# Reading the interface of a nanobody designed against bS20c

The target is small ribosomal subunit protein bS20c: MANTKSSKKRIKTNKRNRIQNNSYKSLIKSHEKKHLSLIKSSSEQTSKGDEETSNSQALLRASFSSVVSQIDKAVKKNIIHKNTAIRKKTNLFKKTFPTVN

The starting binder is a nanobody (VHH): QVQLQESGGGLVQAGGSLKLSCTASGLTSPPTIMGWFRQIARKKREFVASIYDDGSSTNYLDSVKGRFIISRDDAKNTLYLQMNSLKPEDTAVYYCAALIALYTGSPDERGYYWGQGTQVTVSS

The predicted pose of the binder on its target:
């Protein structure tokens, strides 16, 4: 049974128009780019043990989880291969949580 | 510069509900992620909930899952937290926060912002 595409989809289409012409791959790439920019944002305050820094890291972890979820959905929908998803998640993780020097 | 204003705090009985709002001003684009934190007296602020700019990718502190609902309305630049089934342990100052993508800012851009906080008190 096909979903009703008329009235409900018009509201969703306006959101899609903001990111229109993007495939699922382009959407994932956009969110990856946004997340990488947040790494800079969360490290803006580098003071020792600063509560502000700890809380910005919590938002960064939440952002990472959201991007990972989108990547996993793309695998489930056969938009990207499982191996591609693993590579994307591994690279994102390394950039988000770099090895301590 | 981005500024965040919280509202909707107050006193409520255990089992009750409260809806917090946070309005962002000074935006050049929607914040990539927004969230709520809370500070219980004499403790560190703890993460409560976050929502991505797609309006649906959310994360919750385990102890509030199923009771709290975060949402955002980018047309109004407003973040919400619907708090249901409130418990005395939810008593805290609640803070709105946002992380902004730096690639769109000025030379002296800040990447993240906090509100002033709003008190939520849940009586037993």
């Amino acid at each position: 049974m096909a979903n009703t595409k008329s009235s409900k989809k018009r509201i969703k289409t306006n959101k899609r128009n903001r990111i229109q012409n993007n495939s699922y791959k382009s959407l994932i790439k956009s969110h990856e780019k946004k997340h990488l920019s947040l790494i800079k944002s969360s490290s803006e305050q580098t003071s020792k043990g600063d509560e502000e820094t700890s809380n910005s890291q919590a938002l960064l972890r939440a952002s990472f989880s959201s991007v990972v979820s989108q990547i996993d959905k793309a695998v489930k929908k056969n938009i990207i291969h499982k191996n591609t998803a693993i590579r994307k998640k591994t690279n994102l993780f390394k950039k988000t949580f770099p090895t301590v020097n | 510069q981005v500024q965040l204003q919280e509202s909707g705090g107050g006193l409520v009985q255990a089992g009750g509900s409260l809806k917090l709002s946070c309005t962002a001003s000074g935006l050049t684009s929607p914040p990539t992620i927004m969230g709520w934190f809370r500070q219980i007296a004499r403790k560190k602020r703890e993460f409560v909930a976050s929502i991505y700019d797609d309006g649906s990718s959310t994360n919750y502190l385990d102890s509030v899952k199923g009771r709290f609902i975060i949402s955002r309305d980018d047309a109004k630049n407003t973040l919400y937290l619907q708090m249901n089934s409130l418990k005395p342990e939810d008593t805290a100052v609640y803070y709105c926060a946002a992380l902004i993508a730096l690639y769109t800012g000025s030379p002296d851009e800040r990447g993240y912002y906090w509100g002033q906080g709003t008190q939520v008190t849940v009586s037993s």

The site is helical. The binder's I33, F37 and L99 gather around the target's L59, while its D53 and R110 form salt bridges with the target's K34 and E52. Numbering runs sequentially along each chain, not by an antibody scheme.

All structures and binding effects here come from calculation, not experiment. Each mutant is built from the incumbent, the best design so far, and compared with it.

## 1. Y103R and G111D

Could these CDR3 swaps boost binding? No, they are predicted to reduce it. Binder Y103 has no stable contact, and G111 only grazes target S41. The mutant cannot be placed reliably, so contacts offer no explanation.

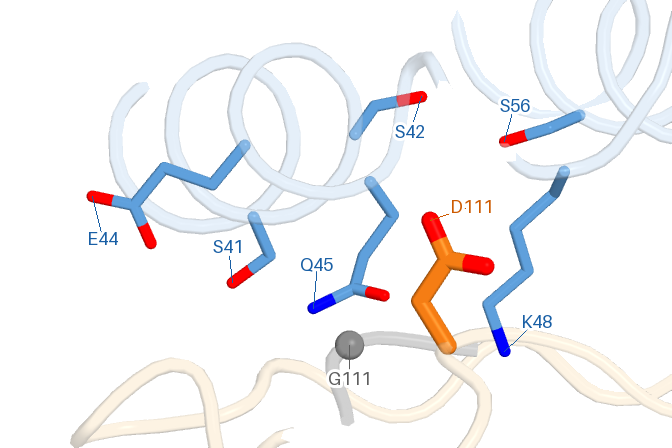
Binder swap G111D near target S41, E44 and Q45, with the old side chain gray, the new one orange and target residues blue. Dashes in these pictures mark polar contacts in a single prediction; the text goes by what most predictions agree on, which may be fewer bonds.

## 2. P30S, I100T, Y103I and T104G

Can this set be regarded as beneficial? No, its predicted effect is negligible, and the incumbent stays. Binder positions 30 and 104 remain out of contact, and T100 keeps the backbone hydrogen bond to target S41. I103 gains contact with target K33 and S37, perhaps offsetting binder Y112's loosened hold on target E52.

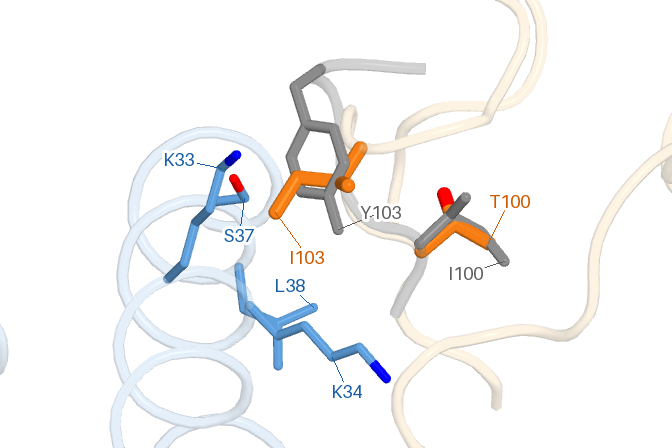
Binder swaps I100T and Y103I beside target K33, K34, S37 and L38.

## 3. S57G and Y112F

If these were the only differences from the incumbent, would binding stay the same? No, it is predicted to increase, and both swaps carry forward.

In CDR2, G57 makes a backbone hydrogen bond to target S66 that serine did not, possibly through glycine's flexibility. In CDR3, F112 gives up tyrosine's hydrogen bonds to target E52, keeps target Q45 and S56, and adds N55 and L59, a suitably nonpolar partner. Binder S56 also gains a hydrogen bond to target H31. Neither swap can take sole credit.

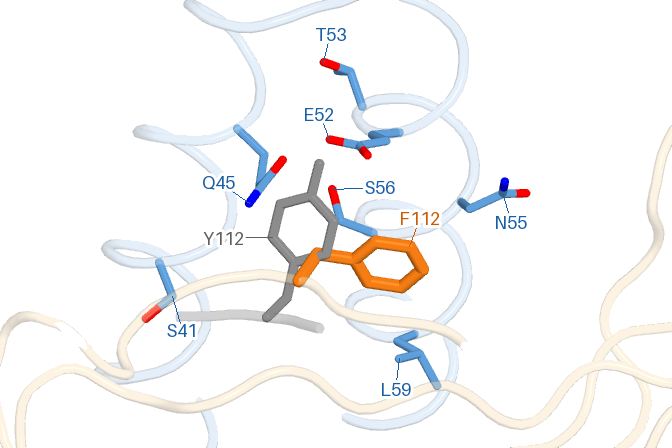
Binder swap Y112F among target Q45, E52, N55, S56 and L59.

## 4. S50Y and Y52R

Were the binder to carry these CDR2 swaps, how would it fare? Far worse, by prediction, with no dependable binding position. Binder Y52 lies against target H31, K34, S63 and S66 and hydrogen-bonds to S63. Arginine removes that ring and brings positive charge near K34. Tyrosine may also be too large at binder position 50, where serine just brushes target L59 and A62.

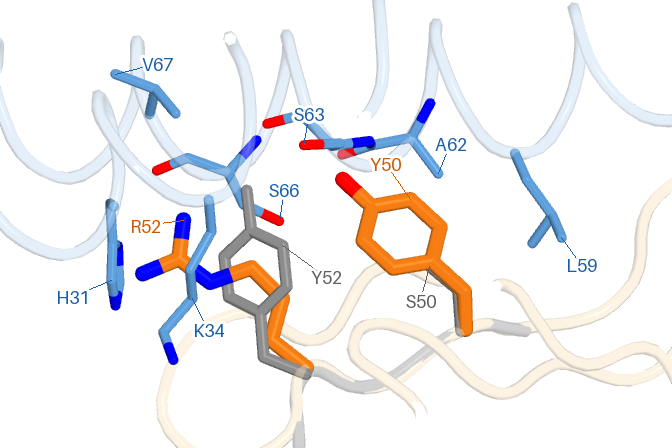
Binder swaps S50Y and Y52R, laid onto the earlier design's pose, near target H31, K34, A62 and S63.

## 5. Y103F and R110N

How would these CDR3 swaps change engagement? They weaken it in the model. Binder R110, which in the incumbent forms a salt bridge with target E44, becomes a short, neutral asparagine that hardly reaches it. F103 loses tyrosine's contact with target S37. Binder I33 and L99 also slip off target L59, so the cost may extend beyond the swapped positions.

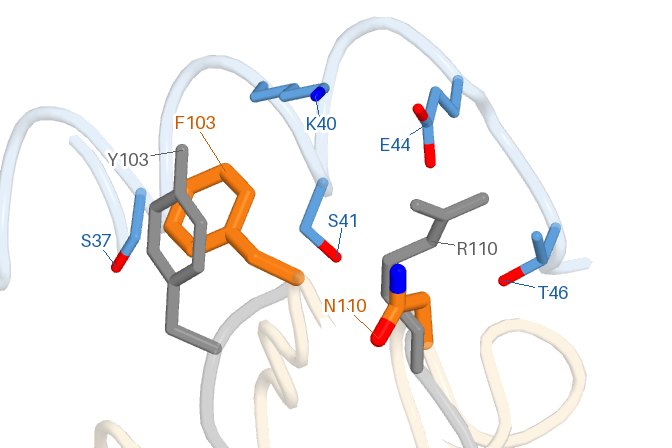
Binder swaps R110N and Y103F near target S37, K40 and E44.

## 6. S56T and G105Y

Would trading the incumbent for this mutant improve our hit? Yes, it is a predicted improvement and becomes the incumbent. In CDR2, T56 keeps serine's hydrogen bond to target H31 while adding a methyl group. In CDR3, Y105, like the glycine before it, has no stable contact, and binder I33 loses target L59. The contacts do not explain the gain.

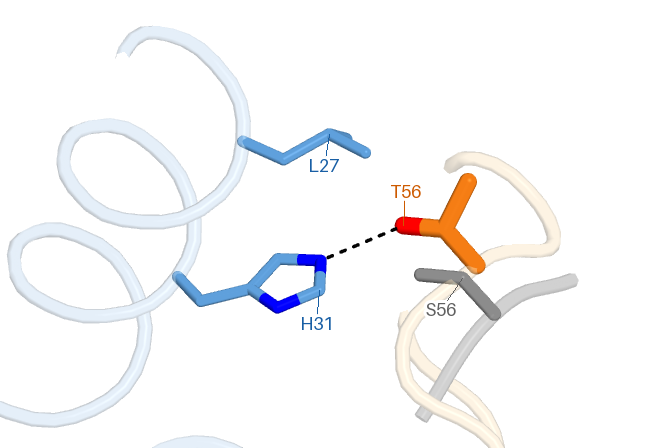
Binder swap S56T beside target L27 and H31.

## 7. N59L and L102I

Could these swaps boost binding? No, predicted binding stays level, so neither is kept. In CDR2, L59 trades asparagine's hydrogen bond to the backbone of target A62 for packing against A62 and S65. In CDR3, I102 loses target K40 but keeps the backbone hydrogen bond to target S41. Gains and losses may roughly cancel.

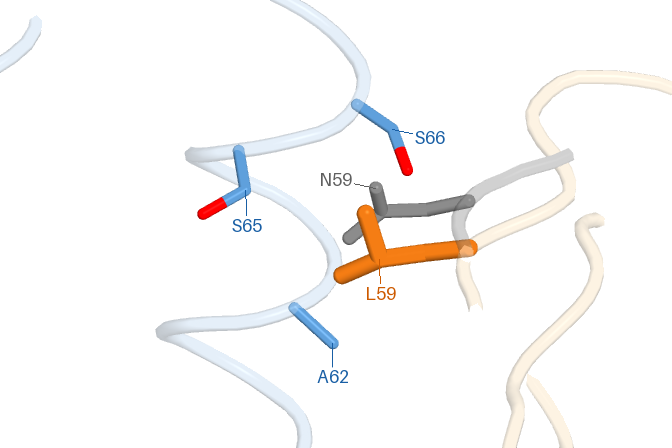
Binder swap N59L beside target A62, S65 and S66.

## 8. D54N and L99F

Can this pair be regarded as beneficial? No, it is predicted to be severely detrimental. In CDR3, binder L99 nestles against target L38 and L59, but F99 meets target F64 and F97 in a different binding arrangement. The ring may not fit the original space. In CDR2, N54 loses aspartate's charge and its faint contact with target S30 and K34.

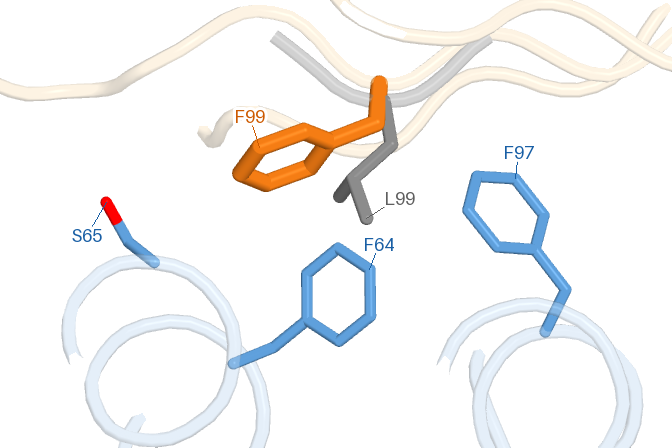
Binder swap L99F, with the old binder laid onto the new pose, near target F64, S65 and F97.

## 9. A101N and F112T

With only these CDR3 differences, would binding stay the same? Yes, it is predicted to remain about the same, and the incumbent stands. Binder N101 replaces alanine's packing on target S37 with a hydrogen bond. T112 loses the ring's broad contact but hydrogen-bonds to the backbone of target S56, while binder I33 and A97 pick up target L59. A ring at 112 therefore seems replaceable in this company.

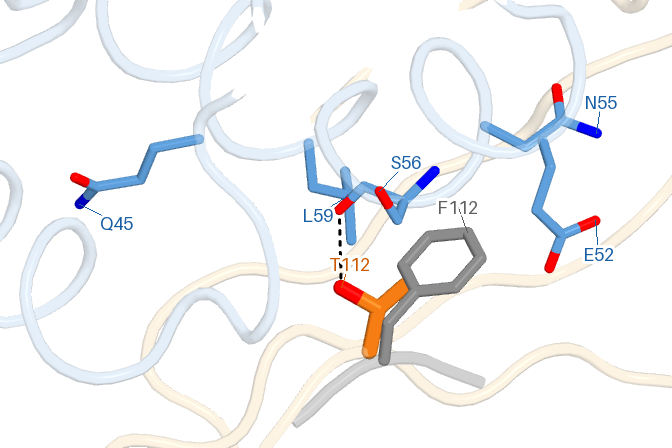
Binder swap F112T among target Q45, N55, S56 and L59.

## 10. S50R, Y52R, L99F and R110Y

How would a binder carrying this set fare? Far worse than the incumbent, according to the prediction, and no convincing complex emerges. Binder R110 has no stable contact in this incumbent, and S50 only a marginal one. Losing Y52 and L99, or crowding position 50, seems the likelier cause, though the effects cannot be separated.

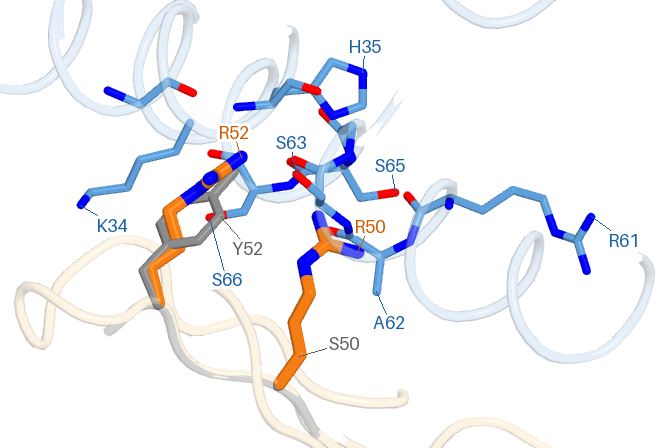
Binder swaps S50R and Y52R, laid onto the earlier design's pose, near target H31, K34, H35 and S63.

## 11. S50Y and Y52R

How would this pair change engagement now that the binder has T56 and Y105? It again weakens predicted engagement sharply, leaving no reliable placement. The newer residues evidently cannot make up for enlarging binder S50 and removing Y52's ring from target H31 and S63.

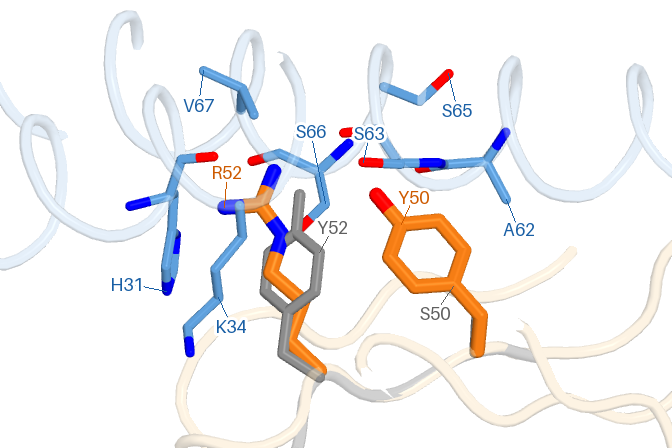
Binder swaps S50Y and Y52R, laid onto the earlier design's pose, beside target H31, K34, S63 and S66.

## 12. D54Q and I100T

Would moving to this mutant improve our hit? No, it is a predicted setback. Binder Q54 still skims target K34, now without a complementary charge, and T100 keeps its backbone bond to target S41. Elsewhere, binder D53 gains a backbone bond to K34, but binder N59 and L102 lose their hydrogen bonds to target A62 and S41. I100T also appeared in the level mutant 2, which hints at D54Q without isolating it.

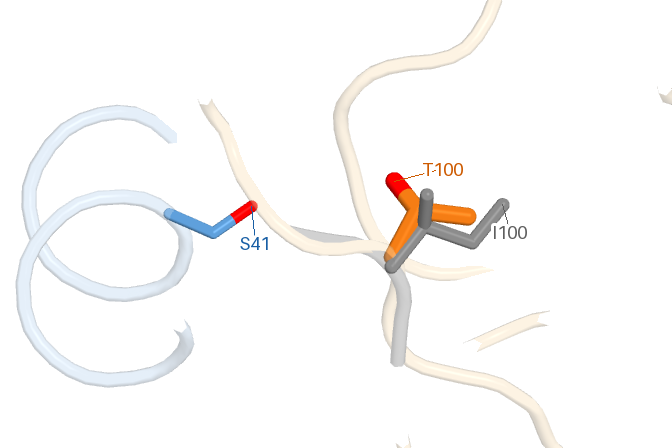
Binder swap I100T beside target S41.

## 13. G35A and Y52F

Could these swaps boost binding? No, they are predicted to reduce it greatly, and the binder finds no trustworthy position. F52 keeps the ring but lacks the hydroxyl available for bonding to target S63. In CDR1, A35 adds a methyl group where glycine just reaches target L59. Either lost bonding or crowding could be responsible.

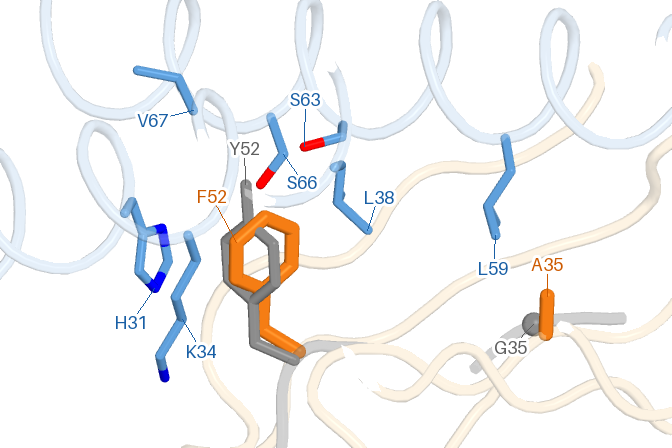
Binder swaps Y52F and G35A near target H31, L59 and S63.

## 14. I33N and A97L

Can these swaps be regarded as beneficial? No, they are highly detrimental in the model, which gives no dependable placement. In CDR1, binder I33 rests against target L38 and S63, and polar asparagine is probably a poor partner for that leucine. In CDR3, L97 may overfill the space where alanine lightly meets target L59.

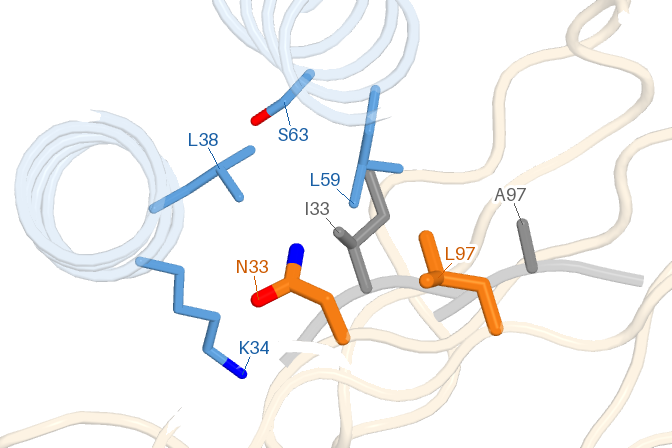
Binder swaps I33N and A97L near target L38, L59 and S63.

## 15. T32V, T58P, D108G and G111A

If only these swaps differed, would binding stay the same? No, predicted binding rises, and this mutant becomes the incumbent.

In CDR1, V32 keeps threonine's contacts with target K34 and L38, and its nonpolar side chain may suit the leucine better. In CDR3, A111 settles against target S41, where glycine only grazed target Q45. Binder P58 remains marginal at target S66, and G108 stays out of contact. Binder I33 regains target L59, and framework R45 and W114 meet target E51. The gain belongs to the set.

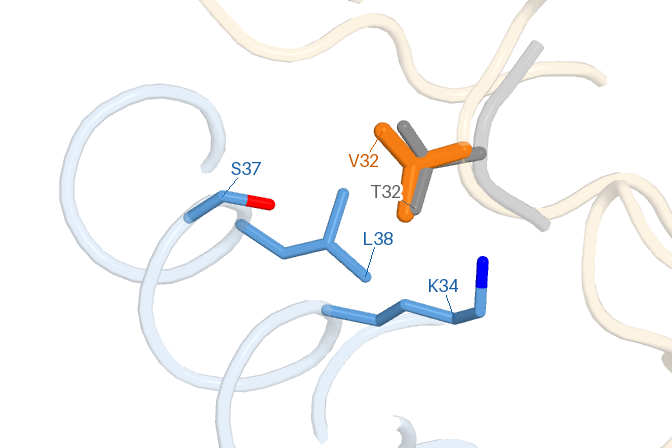
Binder swap T32V beside target K34, S37 and L38.

## 16. T56Y and A101R

Were the binder to carry this pair, how would it fare? Worse than the incumbent, the model suggests. Binder Y56 keeps threonine's contact with target L27 but loses its hydrogen bond to target H31. Binder D54 bonds to H31 instead, giving up a salt bridge with target K34. R101 adds a hydrogen bond to target S37, apparently too little compensation.

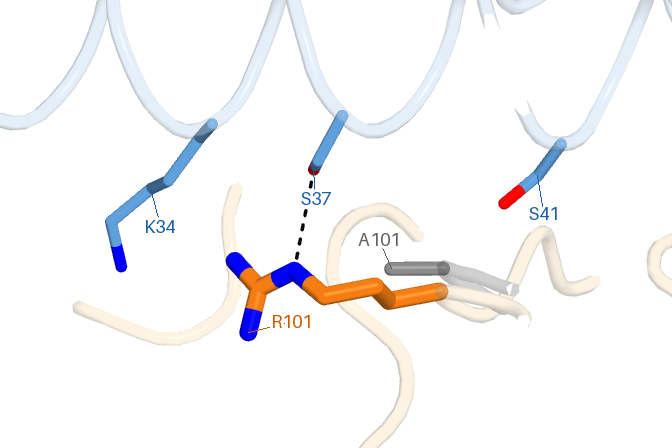
Binder swap A101R beside target K34, S37 and S41.

## 17. D53P, G57S, I100S and L102R

How would this set change engagement? It greatly weakens predicted engagement. In CDR2, P53 loses the salt bridge to target K34, and S57 loses the backbone bond to target S66. In CDR3, S100 and R102 both lose their backbone bonds to target S41. Even backbone bonds can depend on side chains, presumably through loop shape.

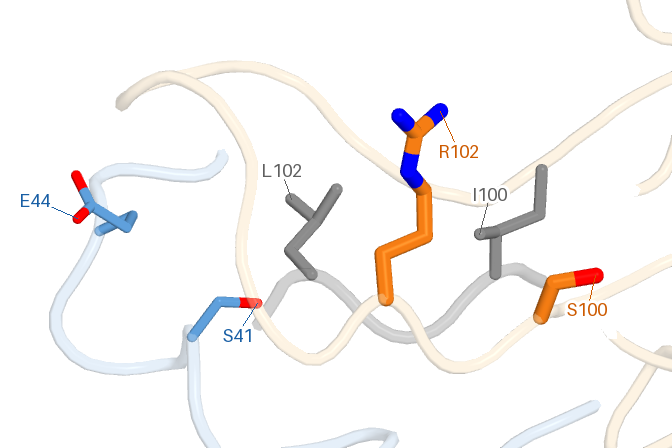
Binder swaps L102R and I100S near target S41 and E44.

## 18. V32Q, Y52L, G57Y and N59F

Would adopting this mutant improve our hit? No, it is a large predicted setback. Binder Q32 keeps target K34 and L38, F59 adds target S65, and Y57 adds target Y24, S69 and Q70. However, L52 loses tyrosine's hold on target K34 and S63, while binder D54 and T56 lose their polar links to target K34 and H31. New outer contacts seem unable to replace these.

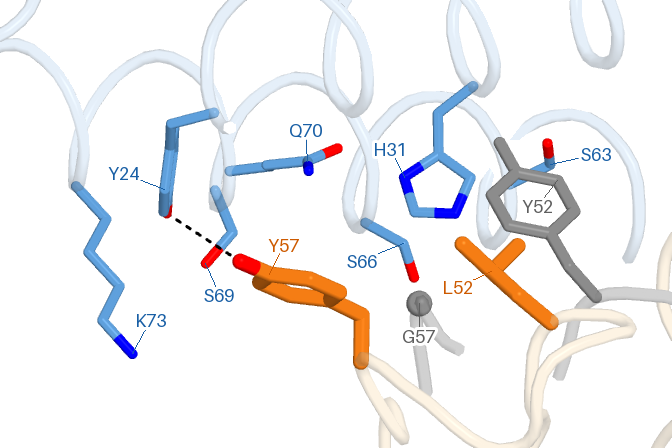
Binder swaps Y52L and G57Y near target Y24, H31, S63 and S66.

## The best design and what the target wants

Mutant 15 is the overall best: QVQLQESGGGLVQAGGSLKLSCTASGLTSPPVIMGWFRQIARKKREFVASIYDDGTGPNYLDSVKGRFIISRDDAKNTLYLQMNSLKPEDTAVYYCAALIALYTYSPGERAFYWGQGTQVTVSS

It carries T32V, S56T, S57G, T58P, G105Y, D108G, G111A and Y112F. Its predicted binding is far better than the start's, with moderate confidence in the modelled interface.

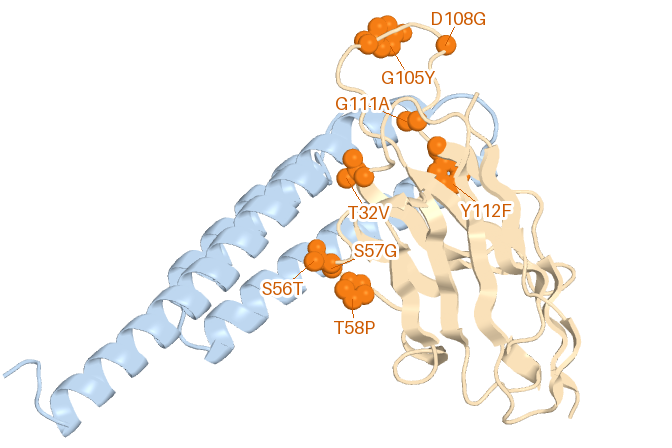
The final complex, with the target pale blue, the binder pale orange and side chains that differ from the start as orange spheres.

The predictions favor a nonpolar center, with binder V32, I33, F37, L99 and F112 covering target L38 and L59, although position 112 also accepts threonine alongside A101N. Small residues at binder 35, 50 and 97 appear to leave room for it.

In CDR2, they favor tyrosine at 52 against target H31 and S63, acidic residues at 53 and 54 facing target K34, a small hydroxyl side chain at 56 for H31, and glycine at 57 beside target S66. In CDR3, they favor backbone bonds from 100 and 102 to target S41. Binder R45 and R110 complement target E51 and E52.

They argue against replacing binder Y52, putting phenylalanine at 99, making 33 polar or enlarging the small central residues. Each of these accompanies a large predicted loss, though always together with other swaps.